Tuning an antibody against a YlxR domain protein

The surface this antibody covers has two parts: a helical patch under the heavy chain, and a stretch nearer the target's amino terminus under the light chain. The target is a YlxR domain-containing protein from Pseudobutyrivibrio, and the binder is an antibody Fv. None of these binders was made or tested, so all structures and binding effects are predictions.

Target sequence: MTGKVLPLRKCVACGQMIPKDQLFRVVRVDGKVQLDLSQKAQGRGAWVCKNPQCVALAEKKKSFNRAFKTPVSEEVINSIKMELENGSR

Starting antibody: VH: QVQLVQSGAEVKKPGSSVKVSCKASGGPFDISIISWVRQAPGQGLEYLGWILPVWSFTKYNEKFKGRVTITADKSTSTAYMELSSLRSEDTAVYYCARDELVEGPPFGLDYWGQGTMVTVSS VL: DVVMTQSPLSLPVTLGQPASISCRSSQSLLLSYGNNYLYWFQQRPGQSPRRLIYKASNRDSGVPDRFSGSGSGTDFTLKISRVEAEDVGVYYCMQDIQWPLTFGQGTKLEIK

A model of the two together, with the target as the first chain:
């Protein structure tokens, strides 16, 4: 048995509905926006594809700022960049 | 229309290094992944690594650990691959390849350069 | 690394006849919603590779409909319904589910 069905979420950069195992989750908890690696943090979430091109596009378009209707720290994108880099050590 | 044009063939001695260029035209260079793949004579394809130019963000196949360096120059829309400490088994055609940037997940390697033959011989 | 194994490695075919190339991966390439991260490339003699099929079964633009991809999980097939002279070359499968990206060893298609 391969290929379990996972919920779809919309990528804030490309707009496609993507299974959540192929997405990073960013969450707003108590007014703070941060990367949620567990995908289990309680709070409103926004999603971006686990690929460098979508993350770069999200950065260029300020996609998380619009999704959360608040200023979003550059640290959020930088955390995602670190995850993309660390996956290839 | 995306085009990738590579530098010309090179003959190198063992222990030296080679730097192959890949000039892209058409489409956005800075947010497109440029990949490098090689093919030894009569052999299959082997993936070396890639760069995302806007971040100078690279990923390398660990098989080539420390010998491959990939860079990009956004002002000229050109990516470079440098292979050091050359050995005879590095004799190959080196290709650059690029995903067309579209909405959604990237689709691997849909545009290829013409290839650059690198011959390593004493 | 994910190991990609193609068969046959040499495939002589009569013009107008069908051809079938198998690709097997050492681990599943299937993710949610039936997405298989498997790609097919054609390399004609003296040319760069050209992508034919993405995500197991989707033809690229400009690829003739005589080419089709199928399969799921670990077993995949590229079929050519009626081989033409221009189909001569080497065919490669590639996985894009786990770094580093890896290719099959290639299948050389020849007209006999």
């Amino acid at each position: 048995m391969t290929g379990k069905v996972l919920p779809l979420r919309k990528c804030v950069a490309c707009g496609q509905m993507i299974p959540k195992d192929q997405l990073f989750r960013v969450v707003r908890v108590d007014g703070k926006v941060q990367l949620d690696l567990s995908q289990k943090a309680q709070g409103r979430g926004a999603w971006v594809c686990k690929n460098p091109q979508c993350v770069a596009l999200a950065e260029k378009k300020k996609s998380f700022n619009r999704a959360f209707k608040t200023p979003v720290s550059e640290e959020v994108i930088n955390s995602i960049k670190m995850e993309l880099e660390n996956g290839s050590r | 229309q995306v085009q990738l044009v590579q530098s010309g063939a090179e003959v190198k001695k063992p222990g030296s290094s080679v730097k192959v260029s890949c000039k892209a035209s058409g489409g956005p260079f800075d947010i497109s992944i440029i990949s490098w793949v090689r093919q030894a004579p009569g052999q299959g394809l082997e993936y070396l690594g890639w760069i995302l130019p806007v971040w100078s963000f690279t990923k390398y196949n660990e098989k080539f650990k420390g010998r491959v360096t990939i860079t990009a120059d956004k002002s000229t829309s050109t990516a470079y691959m440098e292979l050091s400490s050359l050995r005879s088994e590095d004799t190959a055609v080196y290709y650059c390849a690029r995903d067309e940037l579209v909405e959604g997940p990237p689709f691997g390697l849909d545009y290829w350069g013409q290839g650059t033959m690198v011959t390593v011989s004493s | 690394d994910v190991v990609m194994t193609q068969s046959p490695l040499s495939l002589p075919v009569t013009l107008g006849q069908p051809a079938s190339i198998s690709c097997r991966s050492s681990q599943s390439l299937l993710l949610s919603y039936g997405n298989n991260y498997l790609y097919w490339f054609q390399q004609r003699p003296g040319q760069s590779p050209r992508r034919l099929i993405y995500k197991a079964s989707n033809r690229d633009s400009g690829v003739p409909d005589r080419f089709s991809g199928s399969g799921s999980g670990t077993d995949f097939t590229l079929k050519i319904s009626r081989v033409e002279a221009e189909d001569v070359g080497v065919y490669y499968c590639m996985q894009d589910i786990q770094w580093p990206l890896t290719f099959g060893q290639g299948t050389k298609l020849e007209i006999k």

H: and L: mark heavy and light chain residues, numbered sequentially along each chain, while target residues have no prefix. Each mutant is built from and compared with the parent sequence, the best design so far.

1. What does H:isoleucine 31 to tryptophan do in CDR-H1? Prediction: affinity is lower, and the parent sequence stays. The isoleucine only grazes the target's Gln53 and Ala56. A bulky indole may be hard to fit against this helix, but the mutant has no reliable modelled pose to confirm that.

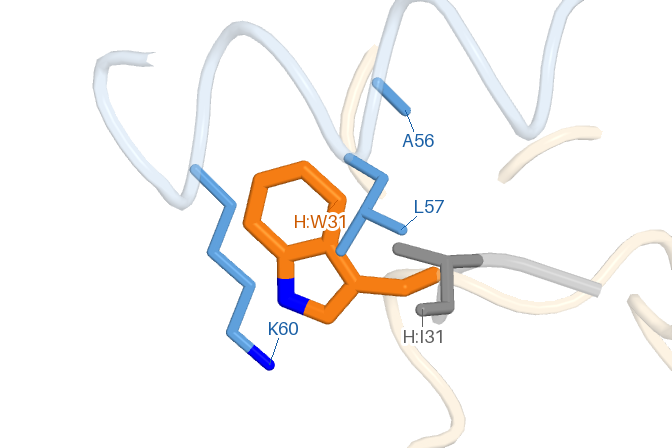
H:Ile31 (old side chain, gray) to tryptophan (new, orange), with target residues Ala56, Leu57 and Lys60 in blue. Each close-up shows one of several predicted models, with close polar atoms joined by dashes; some don't hold up in repeat predictions, and the text doesn't count them.

2. What about H:isoleucine 33 to tyrosine with L:tyrosine 33 to aspartate? Prediction: affinity is far lower. In the parent sequence, H:Ile33 in CDR-H1 rests against Pro52 and Gln53. L:Tyr33 in CDR-L1 lies among Val5, Leu6, Leu8 and Pro19 and hydrogen bonds to the Leu6 backbone. Both patches change at once, so neither substitution can be singled out.

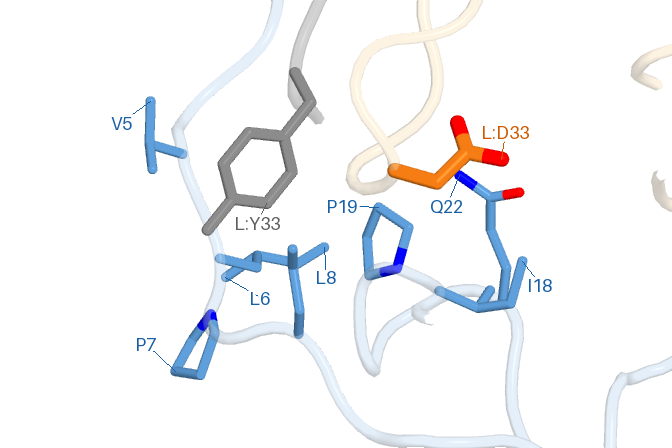
L:Tyr33 to aspartate, overlaid on the parent pose, near target Val5, Leu6, Leu8 and Pro19.

3. Suppose H:isoleucine 33 to tyrosine comes with L:serine 32 to leucine instead? Prediction: again, affinity is much lower. Larger side chains replace both the isoleucine against Pro52 and Gln53 and the CDR-L1 serine against Pro19. Crowding is plausible, though the mutant's placement is too uncertain to tell.

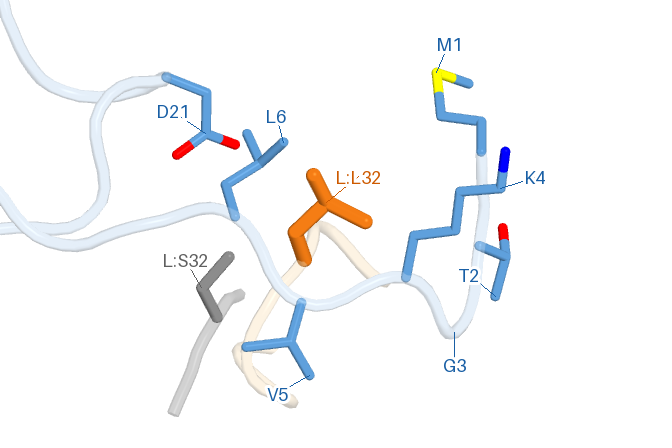
L:Ser32 to leucine, with target Lys4, Val5, Leu6 and Asp21.

4. How does L:serine 32 to aspartate fare alone? Prediction: this mutant has far lower affinity. The serine touches Pro19, with the target's Asp21 nearby. No dependable pose emerges, but the site may prefer a small, neutral side chain, and a carboxylate could be repelled by the neighbouring acid.

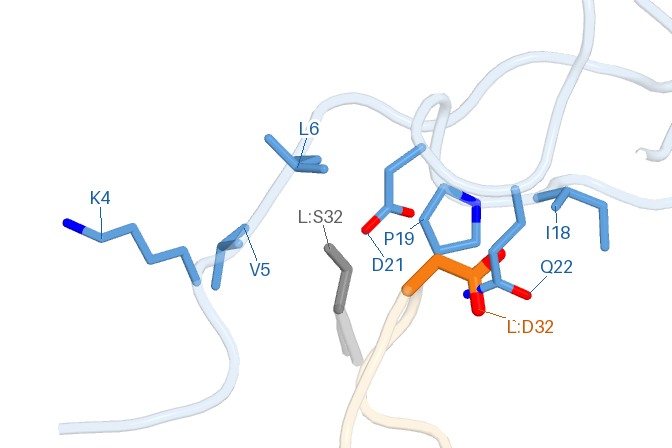
L:Ser32 to aspartate, overlaid on the parent pose, near target Pro19, Asp21 and Gln22.

5. What follows from H:tryptophan 55 to glutamate plus L:leucine 31 to serine? Prediction: much lower affinity. H:Trp55 in CDR-H2 spreads across Pro52, Val55, Ala56, Lys81 and Leu84 and hydrogen bonds to Glu59, while L:Leu31 meets Gln22. Both substitutions remove nonpolar surface, and glutamate would put an acid near Glu59. Either change could account for the loss.

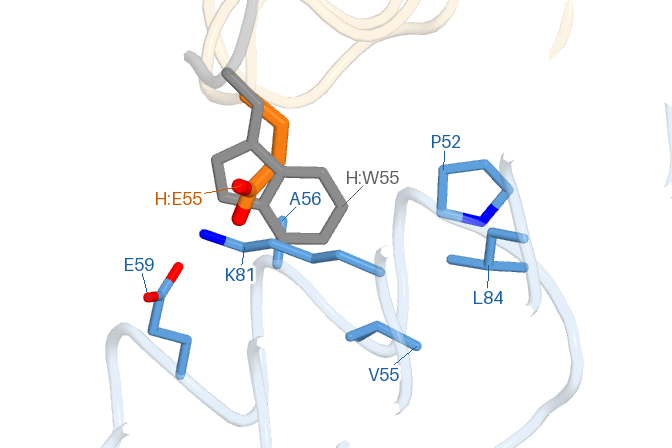
H:Trp55 to glutamate, overlaid on the parent pose, among target Val55, Glu59, Lys81 and Leu84.

6. What happens with H:lysine 59 to histidine and H:glycine 104 to leucine? Prediction: affinity comes out far lower. The CDR-H2 lysine only brushes Leu84, Gly87 and Ser88, and the CDR-H3 glycine skims Cys14, Gln16 and Cys54. Such faint contacts do not explain the drop, although replacing a glycine can restrict a loop's shape.

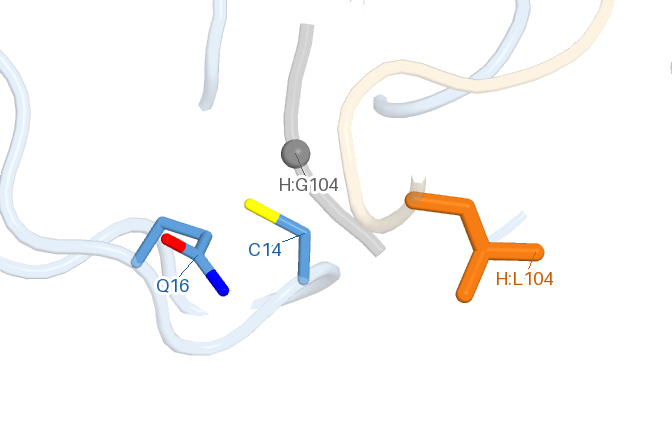
H:Gly104 to leucine, overlaid on the parent pose, beside target Cys14 and Gln16.

7. How about H:proline 28 to aspartate with H:glutamate 100 to aspartate? Prediction: affinity is higher, and both substitutions enter the parent sequence. Neither old residue holds a steady contact with the target. Now H:Asp28 in CDR-H1 forms a salt bridge with Lys60, and H:Asp100 in CDR-H3 just reaches Gln53. Elsewhere, H:Lys59 gains a hydrogen bond to the Ser88 backbone, while L:Tyr37 loses one to Gln22. The charge pair is an appealing explanation, but its effect is not isolated.

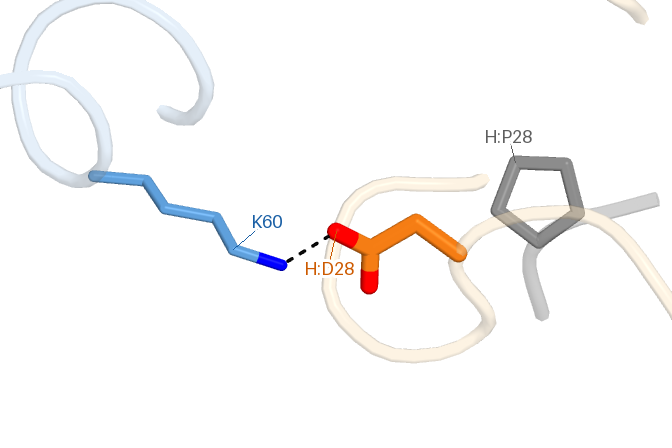
H:Pro28 to aspartate, with target Lys60.

8. What do H:tryptophan 50 to tyrosine and H:leucine 52 to lysine do together? Prediction: they leave affinity far lower. Both original CDR-H2 residues press against the target's Pro52. A proline ring offers a nonpolar face, which a smaller aromatic and a charged lysine may cover poorly.

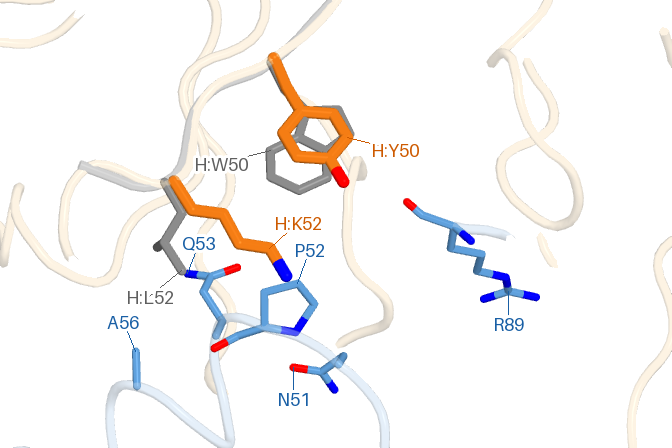
H:Trp50 to tyrosine and H:Leu52 to lysine, overlaid on the parent pose, around target Asn51, Pro52 and Gln53.

9. And H:tryptophan 55 to glutamate with H:glutamate 103 to leucine? Prediction: affinity is much lower. H:Glu103 in CDR-H3 has no lasting target contact, whereas the tryptophan covers the helical patch and bonds to Glu59. Mutant 5 shares the tryptophan substitution, which casts suspicion on it without isolating it.

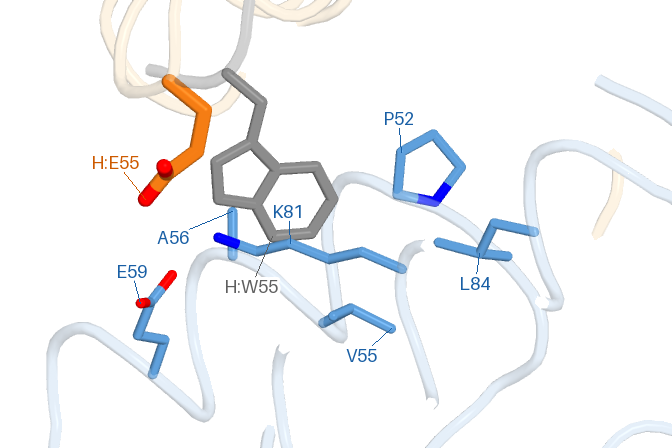
H:Trp55 to glutamate, with target Pro52, Val55, Glu59 and Leu84.

10. Where do H:aspartate 28 to phenylalanine and H:leucine 52 to isoleucine lead? Prediction: to far lower affinity. Phenylalanine cannot keep the salt bridge to Lys60. Isoleucine remains nonpolar but branches closer to the backbone, which might spoil the fit against Pro52. Their separate costs are unknown.

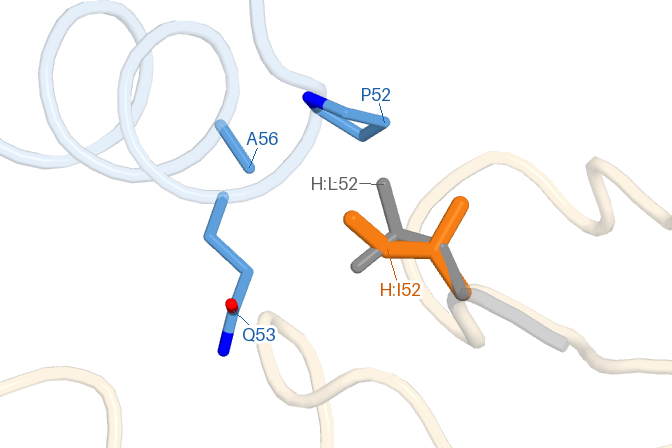
H:Leu52 to isoleucine, with target Pro52, Gln53 and Ala56.

11. What is the effect of H:leucine 52 to arginine with L:aspartate 96 to proline? Prediction: the pair gives much lower affinity. Arginine brings length and charge to the nonpolar contact with Pro52. L:Asp96 only grazes Arg89 here, but proline could distort CDR-L3. Without a trustworthy pose, both explanations are tentative.

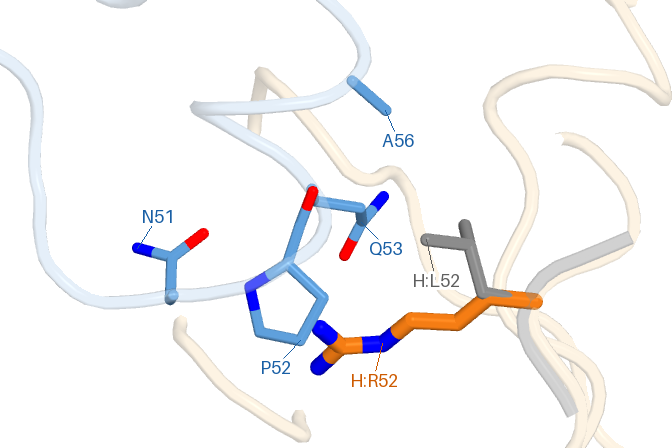
H:Leu52 to arginine, overlaid on the parent pose, near target Asn51, Pro52 and Gln53.

12. What does H:aspartate 99 to serine do alone? Prediction: affinity is higher, so the serine is carried forward. The CDR-H3 aspartate scarcely reaches Gln53, whereas the serine engages it through a backbone hydrogen bond. A smaller, uncharged side chain may let the loop settle closer to the target helix.

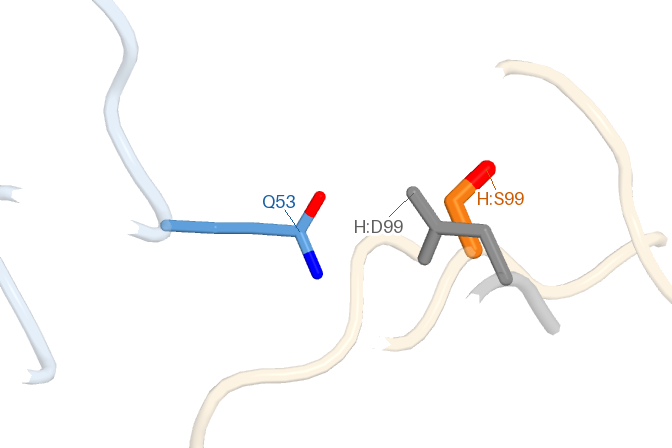
H:Asp99 to serine, with target Gln53.

13. How does H:isoleucine 33 to tyrosine fare by itself? Prediction: affinity is lower, and isoleucine stays. The tyrosine keeps the contact with Gln53 and adds a hydrogen bond to its backbone, while H:Ile31 reaches Lys60 and H:Phe57 reaches Pro52. However, H:Trp55 loses Leu84, and L:Tyr33 loses Leu6 and Pro19. The larger ring may shift the antibody, buying local contacts at the expense of distant ones.

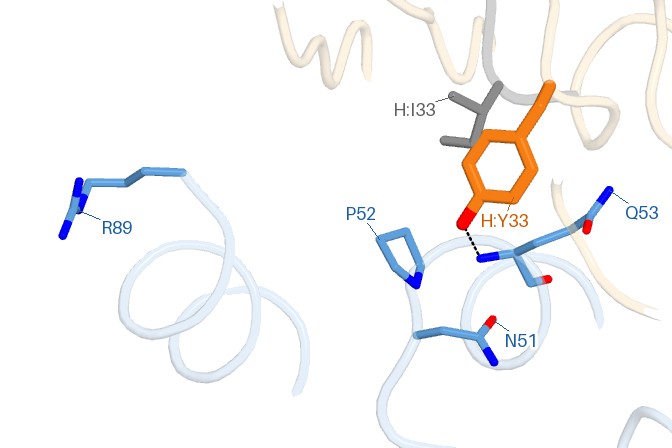
H:Ile33 to tyrosine, with target Asn51, Pro52, Gln53 and Arg89.

14. What comes of L:tyrosine 33 to aspartate with L:aspartate 96 to serine? Prediction: higher affinity, and both join the parent sequence. L:Asp33 keeps the tyrosine's contact with Pro19 but gives up Leu6. L:Asp96, which by now forms a salt bridge with Arg89, yields to a serine that makes a backbone hydrogen bond there. These trades do not obviously explain the gain. L:Asp33 also appeared in mutant 2, so a poor result for a pair need not rule out each member.

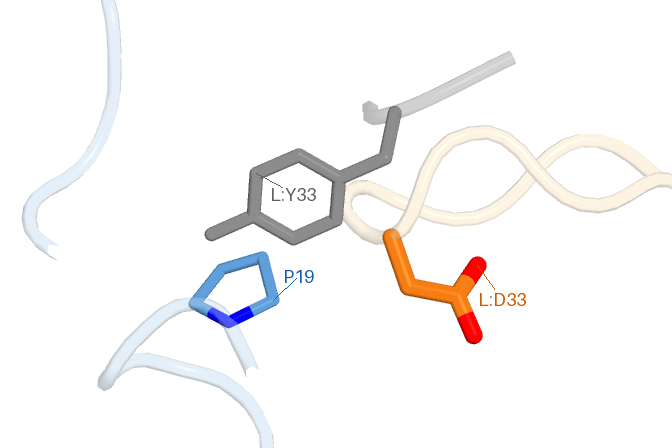
L:Tyr33 to aspartate beside target Pro19, with the old binder overlaid on the new pose.

15. What about H:leucine 52 to glutamine plus L:serine 32 to tyrosine? Prediction: affinity is far lower. Glutamine puts a polar amide where leucine meets Pro52. L:Ser32 now hydrogen bonds to Asp21 and Gln22, and a tyrosine's hydroxyl would probably sit too far out to do the same.

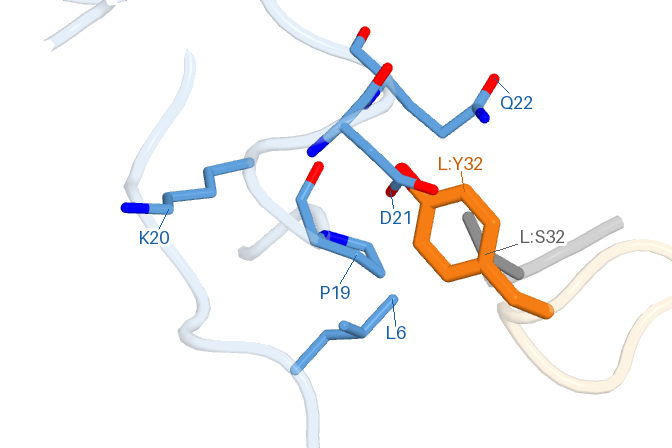
L:Ser32 to tyrosine, overlaid on the parent pose, near target Pro19, Asp21 and Gln22.

16. What if H:tryptophan 55 to tyrosine accompanies L:serine 32 to tyrosine? Prediction: affinity is lower, leaving the parent sequence unchanged. H:Tyr55 retains Val55, Ala56, Lys81 and the hydrogen bond to Glu59, but loses Pro52 and Leu84. L:Tyr32 leans on Pro19 and Gln22 in place of the serine's hydrogen bonds. H:Pro106 gains Gln53, but H:Lys59 loses its bond to the Gly87 backbone, H:Phe107 leaves Pro52 and L:Asp33 leaves Pro19. Reduced coverage and lost hydrogen bonds may both contribute.

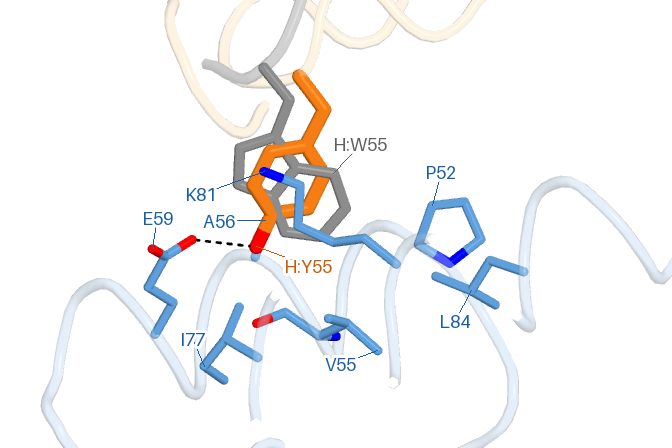
H:Trp55 to tyrosine, with target Pro52, Val55, Glu59, Lys81 and Leu84.

The best design overall is mutant 14, with far higher predicted affinity than the start and a confidently modelled interface. It carries H:Asp28, H:Ser99, H:Asp100, L:Asp33 and L:Ser96.

Final antibody: VH: QVQLVQSGAEVKKPGSSVKVSCKASGGDFDISIISWVRQAPGQGLEYLGWILPVWSFTKYNEKFKGRVTITADKSTSTAYMELSSLRSEDTAVYYCARSDLVEGPPFGLDYWGQGTMVTVSS VL: DVVMTQSPLSLPVTLGQPASISCRSSQSLLLSDGNNYLYWFQQRPGQSPRRLIYKASNRDSGVPDRFSGSGSGTDFTLKISRVEAEDVGVYYCMQSIQWPLTFGQGTKLEIK

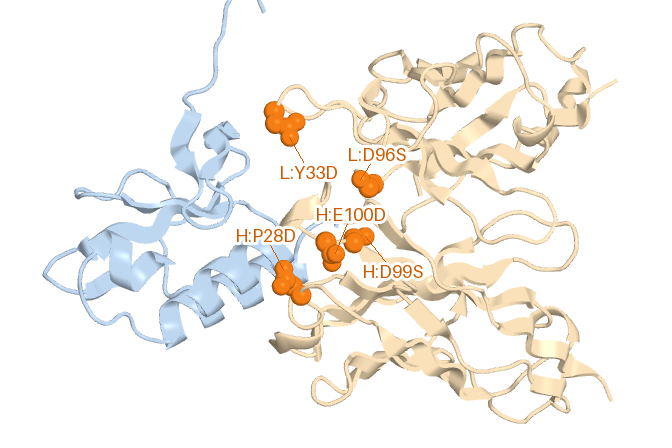
The final complex, with the target pale blue, the binder pale orange and side chains that differ from the start as orange spheres.

What does this target want from a binder? On the helical patch, the predictions favor a large aromatic that can donate a hydrogen bond: H:Trp55 spans Pro52, Val55, Ala56, Lys81 and Leu84 while bonding to Glu59, with H:Phe57 alongside. Around Pro52 and Gln53, they favor keeping the aliphatic H:Ile31, H:Ile33 and H:Leu52, with a small, neutral H:Ser99. H:Leu101 and H:Phe107 add further nonpolar cover.

At the edges, the predictions lean toward short polar side chains: L:Ser32 by Asp21 and Gln22, and the pair of L:Asp33 by Pro19 and L:Ser96 by Arg89. H:Lys59, L:Tyr37 and L:Trp99 also hold the target's tail. H:Asp28 and H:Asp100 are favored together, although the Lys60 salt bridge is not among the final modelled contacts.

The predictions argue against bulky aromatics in place of H:Ile31 or H:Ile33, and against aspartate at L:Ser32. Every mutant that replaces H:Leu52 or H:Trp55 also has lower predicted affinity, though each carries a second substitution.